Q: The target is a response regulator from Planctomycetota.
Target sequence: MHEPLHKILLIEPEARVVEMMIEALTREFAAQITCLSHGAEALDVELLEPHDLVVATMDPPDLEGAELAEHLASISRRPVIVTARDLNVEETLRLLRAGVREVLLKPFPIAGLVETARRALEAHRLQREHARRHRQLRELTRRFVRERRQLNEKVELVCRDLVGAHRRLVQRVLRLEDRAETLA
Starting minibinder, the first template: PPKVIDYSQLSKEDRELLSEAIIKVIYNAKEEGVDTYEALEELRREVLKYINNPEKIRRLLIAVLRS

Modelled complex:
């Protein structure tokens, strides 16, 4: 039996909304869902155990407005979906500056939640795959550069030894020629 | 089914200190022009290093809050 493929963090104080989100997300995804009602706890949880997706309310009981979303976006390079009853212009600009990609206005349809979550999870998966390939390429490049340098050093040492051996041979030949002339 | 992460090694006071420390690190990183993700990753490593030692975690968190 496989473990859930997606770790999803929900921050939502309203039990009815939580139940709807859990049912919708677990029906559509292989997911392990963690639910919290408070923003401070969400920060602790996301720091210690990062999730694949975070769905966070704009209205937690312990933090103001867009503050939770801004802090979560700073902790995680993973997607954050924000839910809200309404947004004024200032709050919208704060979310955009924080890099929040998706907002769901309450009441939101189940299909809207699922589609937004699917987009976010797929984008995250693709970003992780690209980052892994890039890291692999850099490691191969570093290894190639190191190996080439080591080879060049060995070639240089061999060339130096060859020159030295040649010089010693020439000097020995000259000494033998000197001895032959004195015998003559 | 929903899962709640267990902070059994941390008291309620230390959990509150942790969330305040997270916010402080974000603020300091932005003020200094440092990558907030890297600063938070350092905090994460330090907290996990001392997860079994409440006295060291508390001292760490207080030091962060005083910075």
């Amino acid at each position: 039996m496989h473990e859930p493929l997606h770790k999803i963090l929900l921050i939502e104080p309203e039990a009815r909304v939580v139940e709807m989100m859990i049912e919708a997300l677990t029906r559509e995804f292989a997911a392990q869902i963690t639910c919290l009602s408070h923003g401070a706890e969400a920060l602790d949880v996301e720091l210690l155990e990062p999730h694949d997706l975070v769905v966070a309310t704009m209205d937690p009981p312990d933090l103001e407005g867009a503050e939770l979303a801004e802090h979560l976006a700073s902790i995680s390079r993973r997607p954050v979906i924000v839910t809200a009853r309404d947004l004024n212009v200032e709050e919208t600009l704060r979310l955009l500056r924080a890099g929040v990609r998706e907002v769901l206005l309450k009441p939101f349809p189940i299909a809207g939640l699922v589609e937004t979550a699917r987009r976010a999870l797929e984008a995250h998966r693709l970003q992780r795959e690209h980052a892994r390939r890039h890291r692999q390429l850099r490691e191969l490049t570093r290894r190639f550069v190191r190996e080439r340098r080591q080879l060049n050093e060995k070639v240089e040492l061999v060339c130096r030894d060859l020159v030295g051996a040649h010089r010693r041979l020439v000097q020995r030949v000259l000494r033998l020629e000197d001895r032959a002339e004195t015998l003559a | 089914p929903p899962k709640v992460i267990d902070y059994s090694q941390l008291s309620k006071e230390d959990r509150e200190l942790l969330s305040e420390a997270i916010i402080k690190v974000i603020y300091n990183a932005k003020e200094e022009g440092v990558d907030t993700y890297e600063a938070l990753e350092e905090l994460r490593r330090e907290v996990l290093k001392y997860i079994n030692n409440p006295e060291k975690i508390r001292r760490l968190l207080i030091a962060v809050l005083r910075s």
Every structure here is modelled, and every verdict rests on computed interface predictions, not on measured affinity. Trial 1 makes K3→A + V4→I + Y37→E + L40→Q. What do those residues touch, and what follows?

A: Binder K3 and V4, in a loop, have no steady target contact. On helix 2, Y37 packs on target I75 and R77, and L40 on target L47, S74 and I75. The variant underperforms by a wide margin in silico, and its complex is not modelled with confidence, so no new contacts can be read. A likely factor is Q40, which puts a polar group where leucine met L47 and I75. The starting design remains the template.

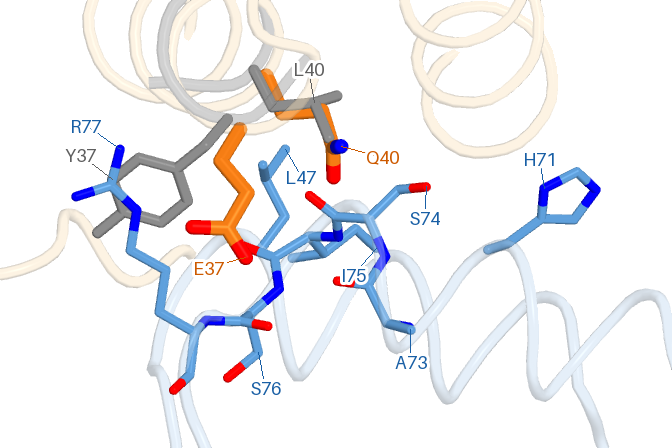
Close-up of Y37→E and L40→Q laid onto the earlier pose, old side chains gray, new ones orange and target residues, including L47, I75 and R77, blue. Dashes in these pictures mark polar contacts in a single prediction; the discussion ignores those that don't recur across predictions.

Q: Trial 2 tries Y37→H + E41→D + E42→V + Y50→D. What is there beforehand?

A: Y37 packs on target I75 and R77; the other three make no steady contact. This combination clearly outperforms the template in silico. H37 now hydrogen-bonds to the backbone of target A73, S74 and S76 and packs on S74 and R77. D41 forms a salt bridge with R77, while binder D35 loses its own. The gains probably come from H37 and D41, since V42 and D50 still touch nothing, but the trial cannot separate them. All four substitutions carry forward.

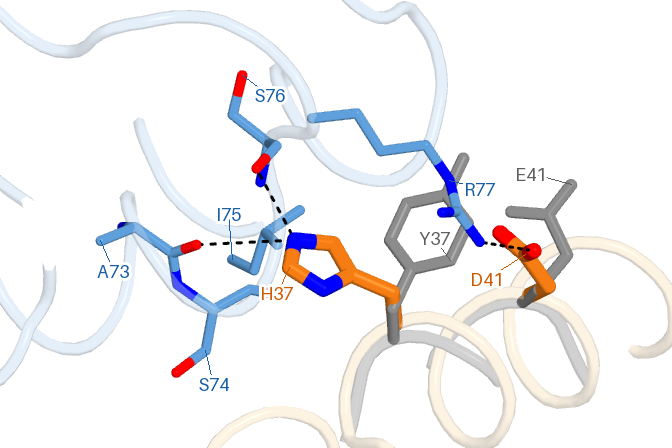
Close-up of Y37→H and E41→D with target A73, S74, S76 and R77.

Q: On that new template, trial 3 makes I22→F + L40→D + R44→N + L48→H. What is being replaced?

A: I22, on helix 1, packs on target L43, L47 and I75. On helix 2, L40 packs on L47 and I75, R44 packs on L47 and hydrogen-bonds to its backbone, and binder L48 packs on target L48. The variant falls far short of the template in silico, underperforming with no reliable placement on the target. One plausible cause is D40, a negative charge set against greasy L47 and I75. The trial 2 design stays.

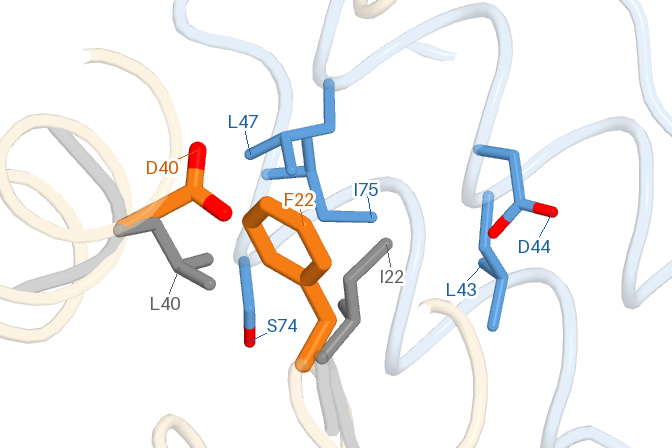
Close-up of I22→F and L40→D laid onto the earlier pose, with target L43, L47 and I75.

Q: Trial 4 is K3→E + I23→V + I26→K + H37→N. What do the old side chains do?

A: K3 only grazes target E49. On helix 1, I23 packs on L43 and H71, and I26 on H71 and S74. H37 holds the backbone of A73, S74 and S76 and packs on S74 and R77. In silico the variant underperforms heavily, and the model gives no trustworthy interface. K26 may contribute, as it swaps a greasy side chain for a charged one. The template is unchanged.

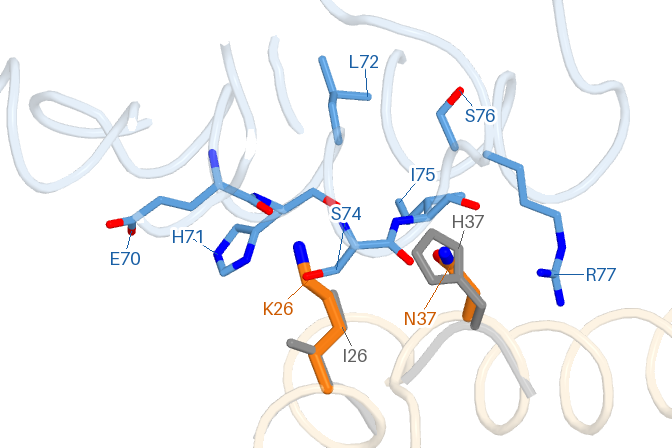
Close-up of I26→K and H37→N laid onto the earlier pose, with target H71, S74, S76 and R77.

Q: Trial 5 turns to I5→T + Y7→S + L18→V + L48→K. Which contacts are at stake?

A: Loop residue I5 packs on target L48. Y7, in the same loop, packs on D44 and L48 and hydrogen-bonds to D44. L18, on helix 1, packs on D44 and L48, and binder L48 packs on target L48. Again the variant underperforms by a large margin in silico, with its position on the target left uncertain. T5, S7 and V18 are all smaller than what they replace, which probably leaves less surface to cover target L48. The trial 2 design is kept.

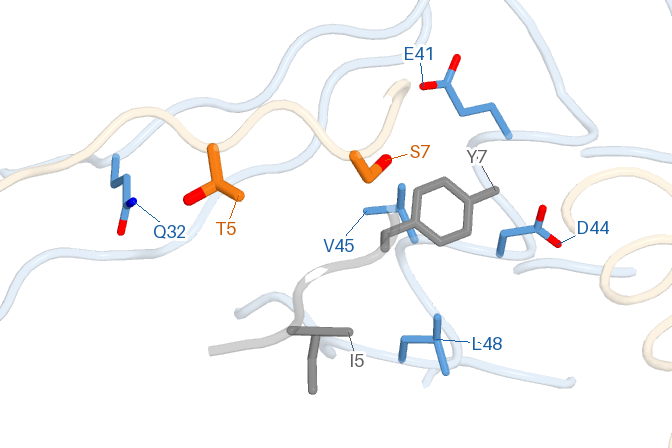
Close-up of I5→T and Y7→S laid onto the earlier pose, with target D44, V45 and L48.

Q: Trial 6 is R15→N + S19→V + I22→L + T36→S. What do these four contact?

A: R15 brushes D44 and T36 brushes S74. On helix 1, S19 packs on A40 while its backbone hydrogen-bonds to D44, and I22 packs on L43, L47 and I75. The result underperforms far more than such modest changes suggest, in silico, and no dependable complex emerges. The contacts don't say why; I22→L even keeps size and greasiness. The template stands.

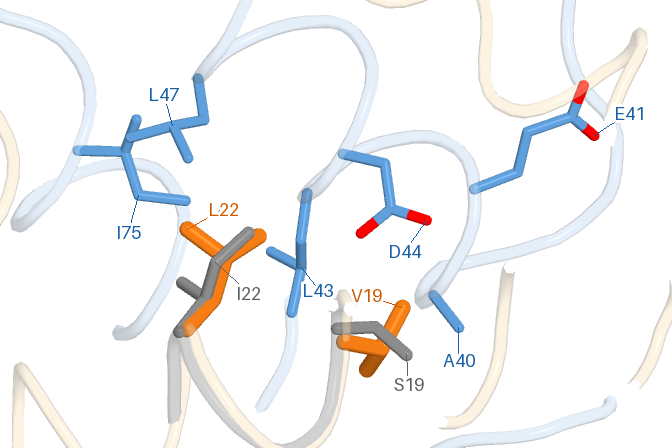
Close-up of S19→V and I22→L laid onto the earlier pose, with target A40, D44, L47 and I75.

Q: Trial 7 makes Y27→K + T36→V + H37→Y + D41→E. What is in place before?

A: Y27 touches nothing steadily and T36 grazes S74. H37 hydrogen-bonds to the backbone of A73, S74 and S76, and D41 bridges to R77. The variant plainly underperforms in silico. Y37 packs only on R77, and E41, though still negative, makes no steady contact; K27 and V36 change little. Losing the H37 and D41 interactions is the likeliest reason, with no way to split the blame. The template does not move.

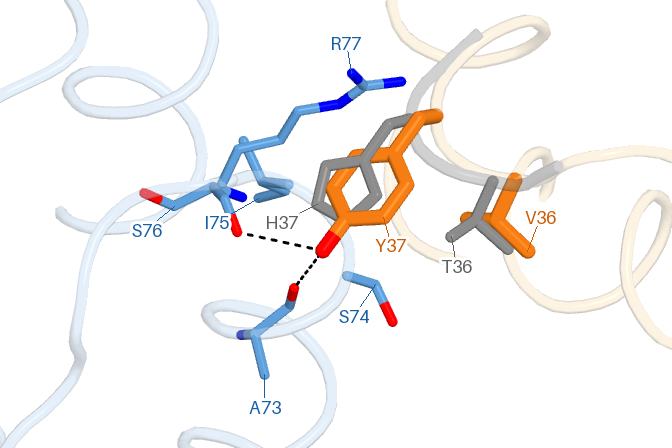
Close-up of T36→V and H37→Y with target A73, S74, S76 and R77.

Q: In trial 8 the substitutions are K3→H + S19→Y + I23→Q + E38→D. What do they displace?

A: K3 lightly meets E49, and E38, on helix 2, lightly meets R77. S19 packs on A40 with a backbone hydrogen bond to D44, and I23 packs on L43 and H71. The variant underperforms severely in silico, its binding mode unresolved. Y19 is far bulkier than serine beside small A40, which may be part of the trouble. The trial 2 design remains.

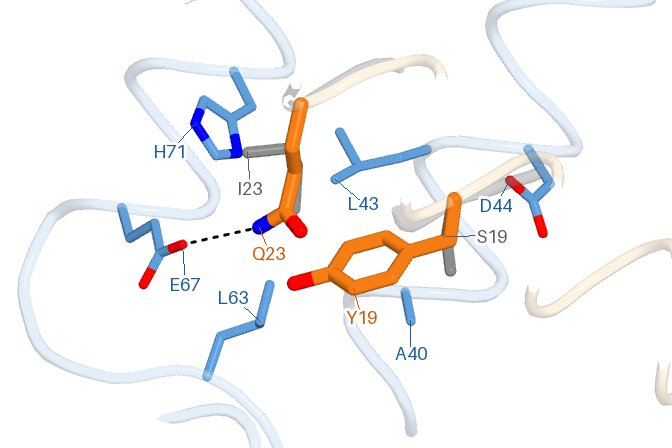
Close-up of S19→Y and I23→Q with target A40, L43, D44 and H71.

Q: Trial 9 tries R15→K + L18→M + I23→L + V47→A. What is the starting point?

A: R15 grazes D44, L18 packs on D44 and L48, I23 packs on L43 and H71, and V47, on helix 2, packs on L48. In silico this variant clearly underperforms, although its pose is well defined. K15 brushes E41 and D44 and M18 keeps its partners, but L23 loses L43 and A47 hardly reaches L48. Alanine's smaller size probably explains the latter. The template holds.

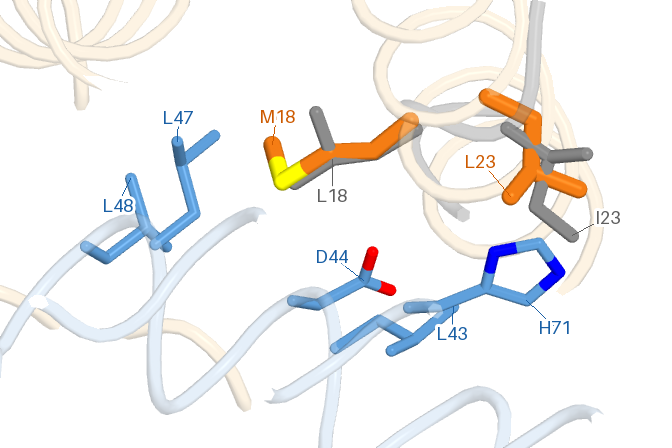
Close-up of L18→M and I23→L with target L43, D44, L48 and H71.

Q: Trial 10 makes P1→S + E32→R + V34→I + L40→I. What do the originals touch?

A: Only L40 has steady contacts, packing on L47 and I75. The set clearly outperforms the template in silico. I40 keeps both partners, and the other three still touch nothing. Elsewhere, L18 gains L47, I26 gains I75, and T36 hydrogen-bonds to the backbone of S74; H37 loses its bond to S74, and binder V47 and L48 lose their packing on target L48. I40's similar size and greasiness fit its retained contacts, but the source of the gain is unresolved. This design becomes the template.

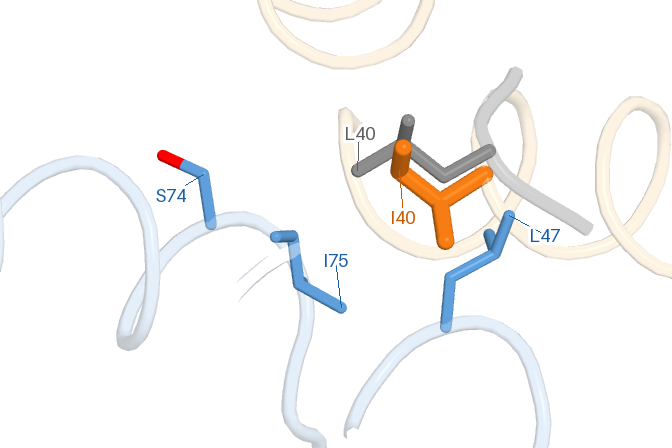
Close-up of L40→I with target L47, S74 and I75.

Q: From there, trial 11 makes I5→V + Y7→W + E38→K + R44→H. Which contacts does it risk?

A: I5 packs on L48. Y7 packs on E41, D44 and L48 and hydrogen-bonds to D44. E38 brushes R77, and R44 packs on L47 and bonds to its backbone. The variant underperforms by a wide margin in silico, without a settled pose. K38 would bring positive charge near positive R77, a possible but unproven cause. The trial 10 design stays.

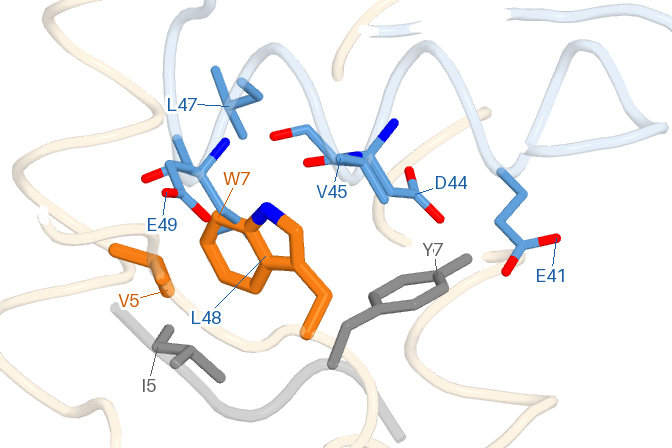
Close-up of I5→V and Y7→W laid onto the earlier pose, with target E41, D44 and L48.

Q: Trial 12 is V4→K + I5→L + I23→F + E38→W. What are the old contacts?

A: V4 grazes E49, I5 packs on L48, I23 packs on L43 and H71, and E38 grazes R77. Although the pose is clear, the variant underperforms greatly in silico. K4 gains a salt bridge with E49, as opposite charges allow, and L5, F23 and W38 keep their partners. Yet S19 loses A40, I26 loses I75, and T36 loses its bond to S74. Those losses seem too modest to explain so large a drop. The template is retained.

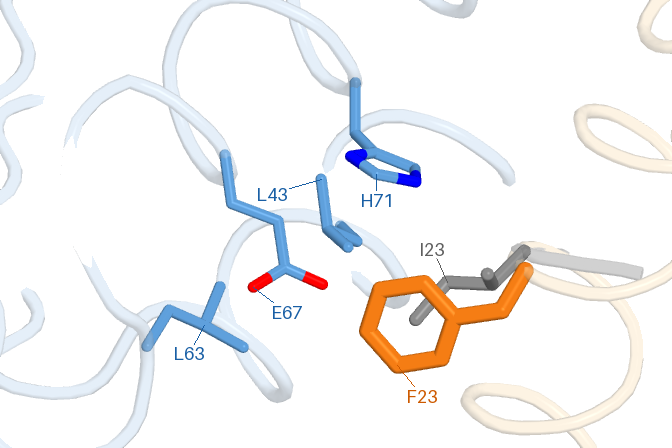
Close-up of I23→F with target L43, L63, E67 and H71.

Q: Trial 13 makes Y7→R + T36→V + L43→F + L48→K. What precedes them?

A: Y7 contacts E41, D44 and L48. T36 packs on S74 and bonds to its backbone, binder L43 packs on target L47, and binder L48 barely meets target L48. The variant plainly underperforms in silico. R7 finds no steady partner, V36 packs without the hydrogen bond, F43 still packs on L47, and K48 gains a bond to the backbone of L48. Valine is nonpolar, so it cannot replace threonine's bond; that and the lost Y7 contacts probably matter. The template persists.

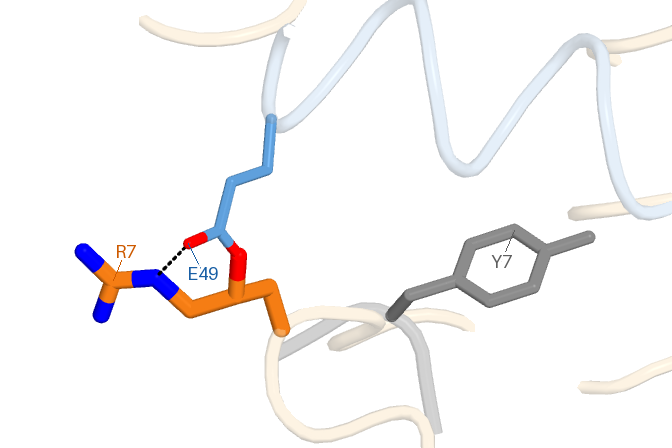
Close-up of Y7→R, the old binder laid onto the new pose, with target E49.

Q: Trial 14 substitutes I23→L + I40→S + D41→H + L43→Y. What do those positions hold?

A: I23 packs on L43 and H71, I40 on L47 and I75, and binder L43 on target L47, while D41 bridges to R77. The variant underperforms drastically in silico, and the modelled complex is too uncertain to interpret. S40 is small and polar, probably a poor match for L47 and I75. The trial 10 design continues.

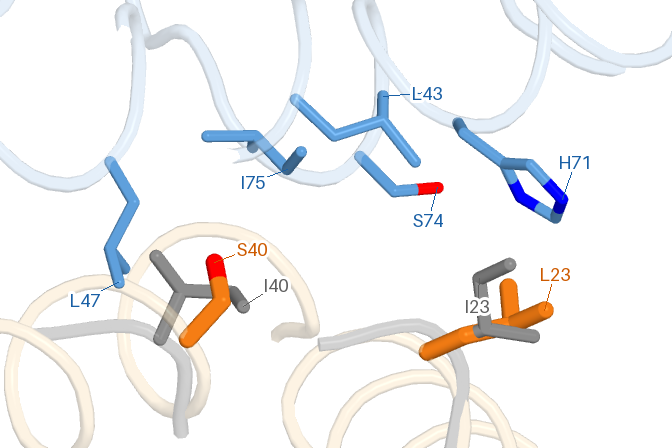
Close-up of I23→L and I40→S laid onto the earlier pose, with target L43, L47, H71 and I75.

Q: Trial 15 is L18→M + S19→L + I26→M + V47→G. What is there first?

A: L18 packs on D44 and L47, S19 on A40 with its backbone bonded to D44, and I26 on H71, S74 and I75; V47 grazes L48. The outcome underperforms by a wide margin in silico, leaving no interface to trust. L19 adds bulk beside A40, a possible contributor. No substitution is carried forward.

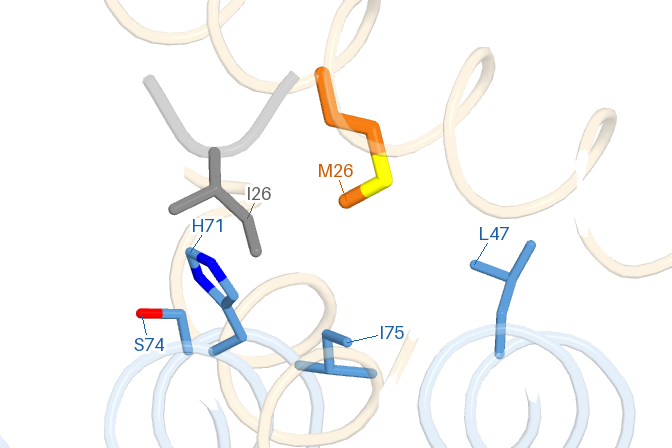
Close-up of I26→M laid onto the earlier pose, with target L47, H71, S74 and I75.

Q: Trial 16 combines Y7→R + T36→V + H37→Y + N52→K. What do the old residues offer?

A: Y7 contacts E41, D44 and L48, and T36 bonds to the backbone of S74. H37 bonds to the backbone of A73 and S76 and packs on I75, S76 and R77. N52 touches nothing. In silico, the variant underperforms by far. R7 shifts to V45 and L48, V36 only packs on S74, Y37 only on R77, and K52 stays idle. The lost polar contacts at 7, 36 and 37 offer a likely joint reason. The template is the same.

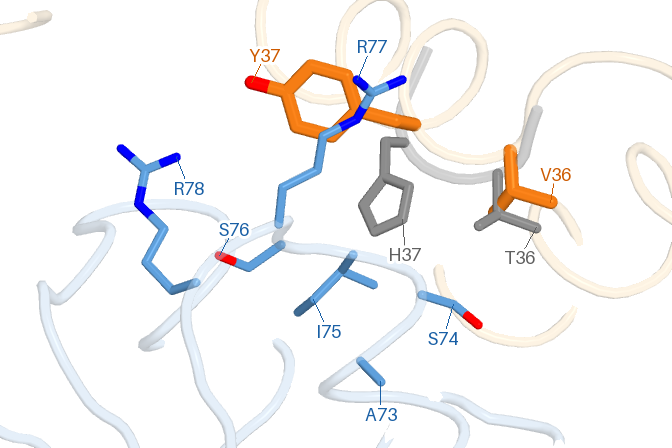
Close-up of T36→V and H37→Y with target A73, S74, S76 and R77.

Q: Trial 17 makes Y7→R + L18→Y + S19→Y + H37→I. What do they replace?

A: Y7 and H37 have the contacts just described; L18 packs on D44 and L47, and S19 on A40 with a backbone bond to D44. The variant underperforms very strongly in silico, and the binder moves to a different site. R7 bridges to target E14, Y18 meets A15 and E19, Y19 reaches residues including E12 and P13, and I37 packs on E23. Two bulky tyrosines at 18 and 19 may no longer fit the original surface. The template remains the trial 10 design.

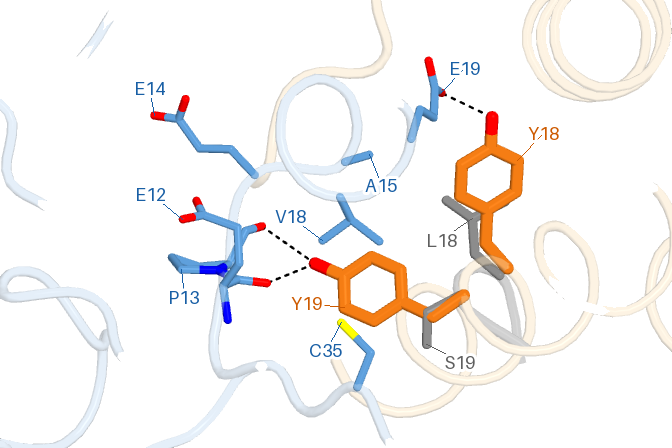
Close-up of L18→Y and S19→Y, the old binder laid onto the new pose, with target E12, P13, A15 and E19.

Q: Trial 18 is I5→P + Y7→F + S19→P + I23→Y. What is at stake?

A: I5 packs on L48, Y7 contacts E41, D44 and L48, S19 meets A40 and D44, and I23 packs on L43 and H71. The variant underperforms by a wide margin in silico, with no firm pose. F7 lacks the polar group that lets tyrosine hydrogen-bond to D44, one likely loss among several changes. The template is not replaced.

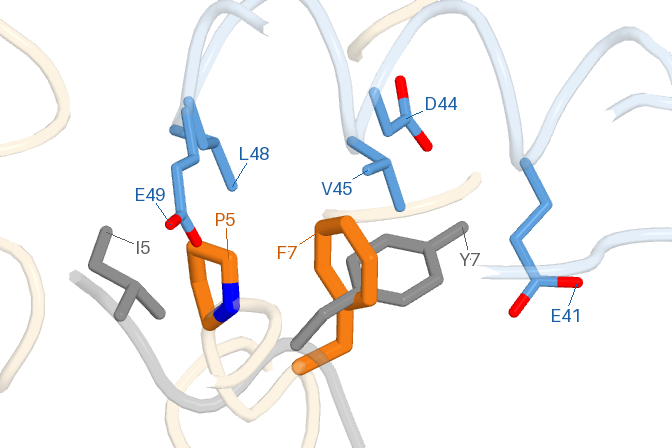
Close-up of I5→P and Y7→F with target E41, D44 and L48.

Q: Which design is best overall?

A: The trial 10 design, which joins the substitutions of trials 2 and 10. It outperforms the start by a wide margin in silico, with a confidently modelled interface.
Final sequence: SPKVIDYSQLSKEDRELLSEAIIKVIYNAKERGIDTHEAIDVLRREVLKDINNPEKIRRLLIAVLRS

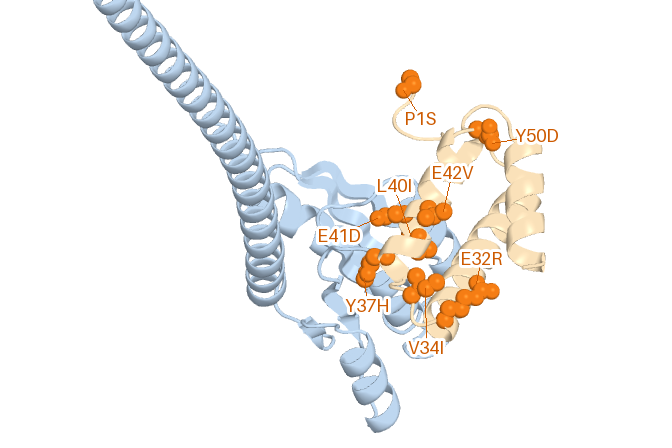
The whole final complex, target pale blue and binder pale orange, with side chains that differ from the start as orange spheres.

Q: What does this target want from a binder?

A: The predictions favor a greasy core: I22, I23 and I26 on helix 1 and I40 and L43 on helix 2, facing target L43, L47, H71 and I75. Polar or charged replacements at 23, 26 and 40 all sit in losing sets, but so do greasy ones at 22 and 23, so greasiness alone is not enough.

At the edge, they favor H37 for the backbone of A73 and S76, T36 for that of S74, and D41 for R77. Tyrosine at 37 and glutamate at 41 lose those polar contacts where the pose is clear. On the other side, Y7 suits D44 and L48, I5 covers L48, and small S19 fits beside A40; every replacement tried at these three positions falls in a losing set. R44 also looks worth keeping for L47.

The advice is to avoid bulk at 19, charge or small polar groups at 40, and the loss of tyrosine at 7. Since substitutions always came in fours, these are leanings, not isolated effects.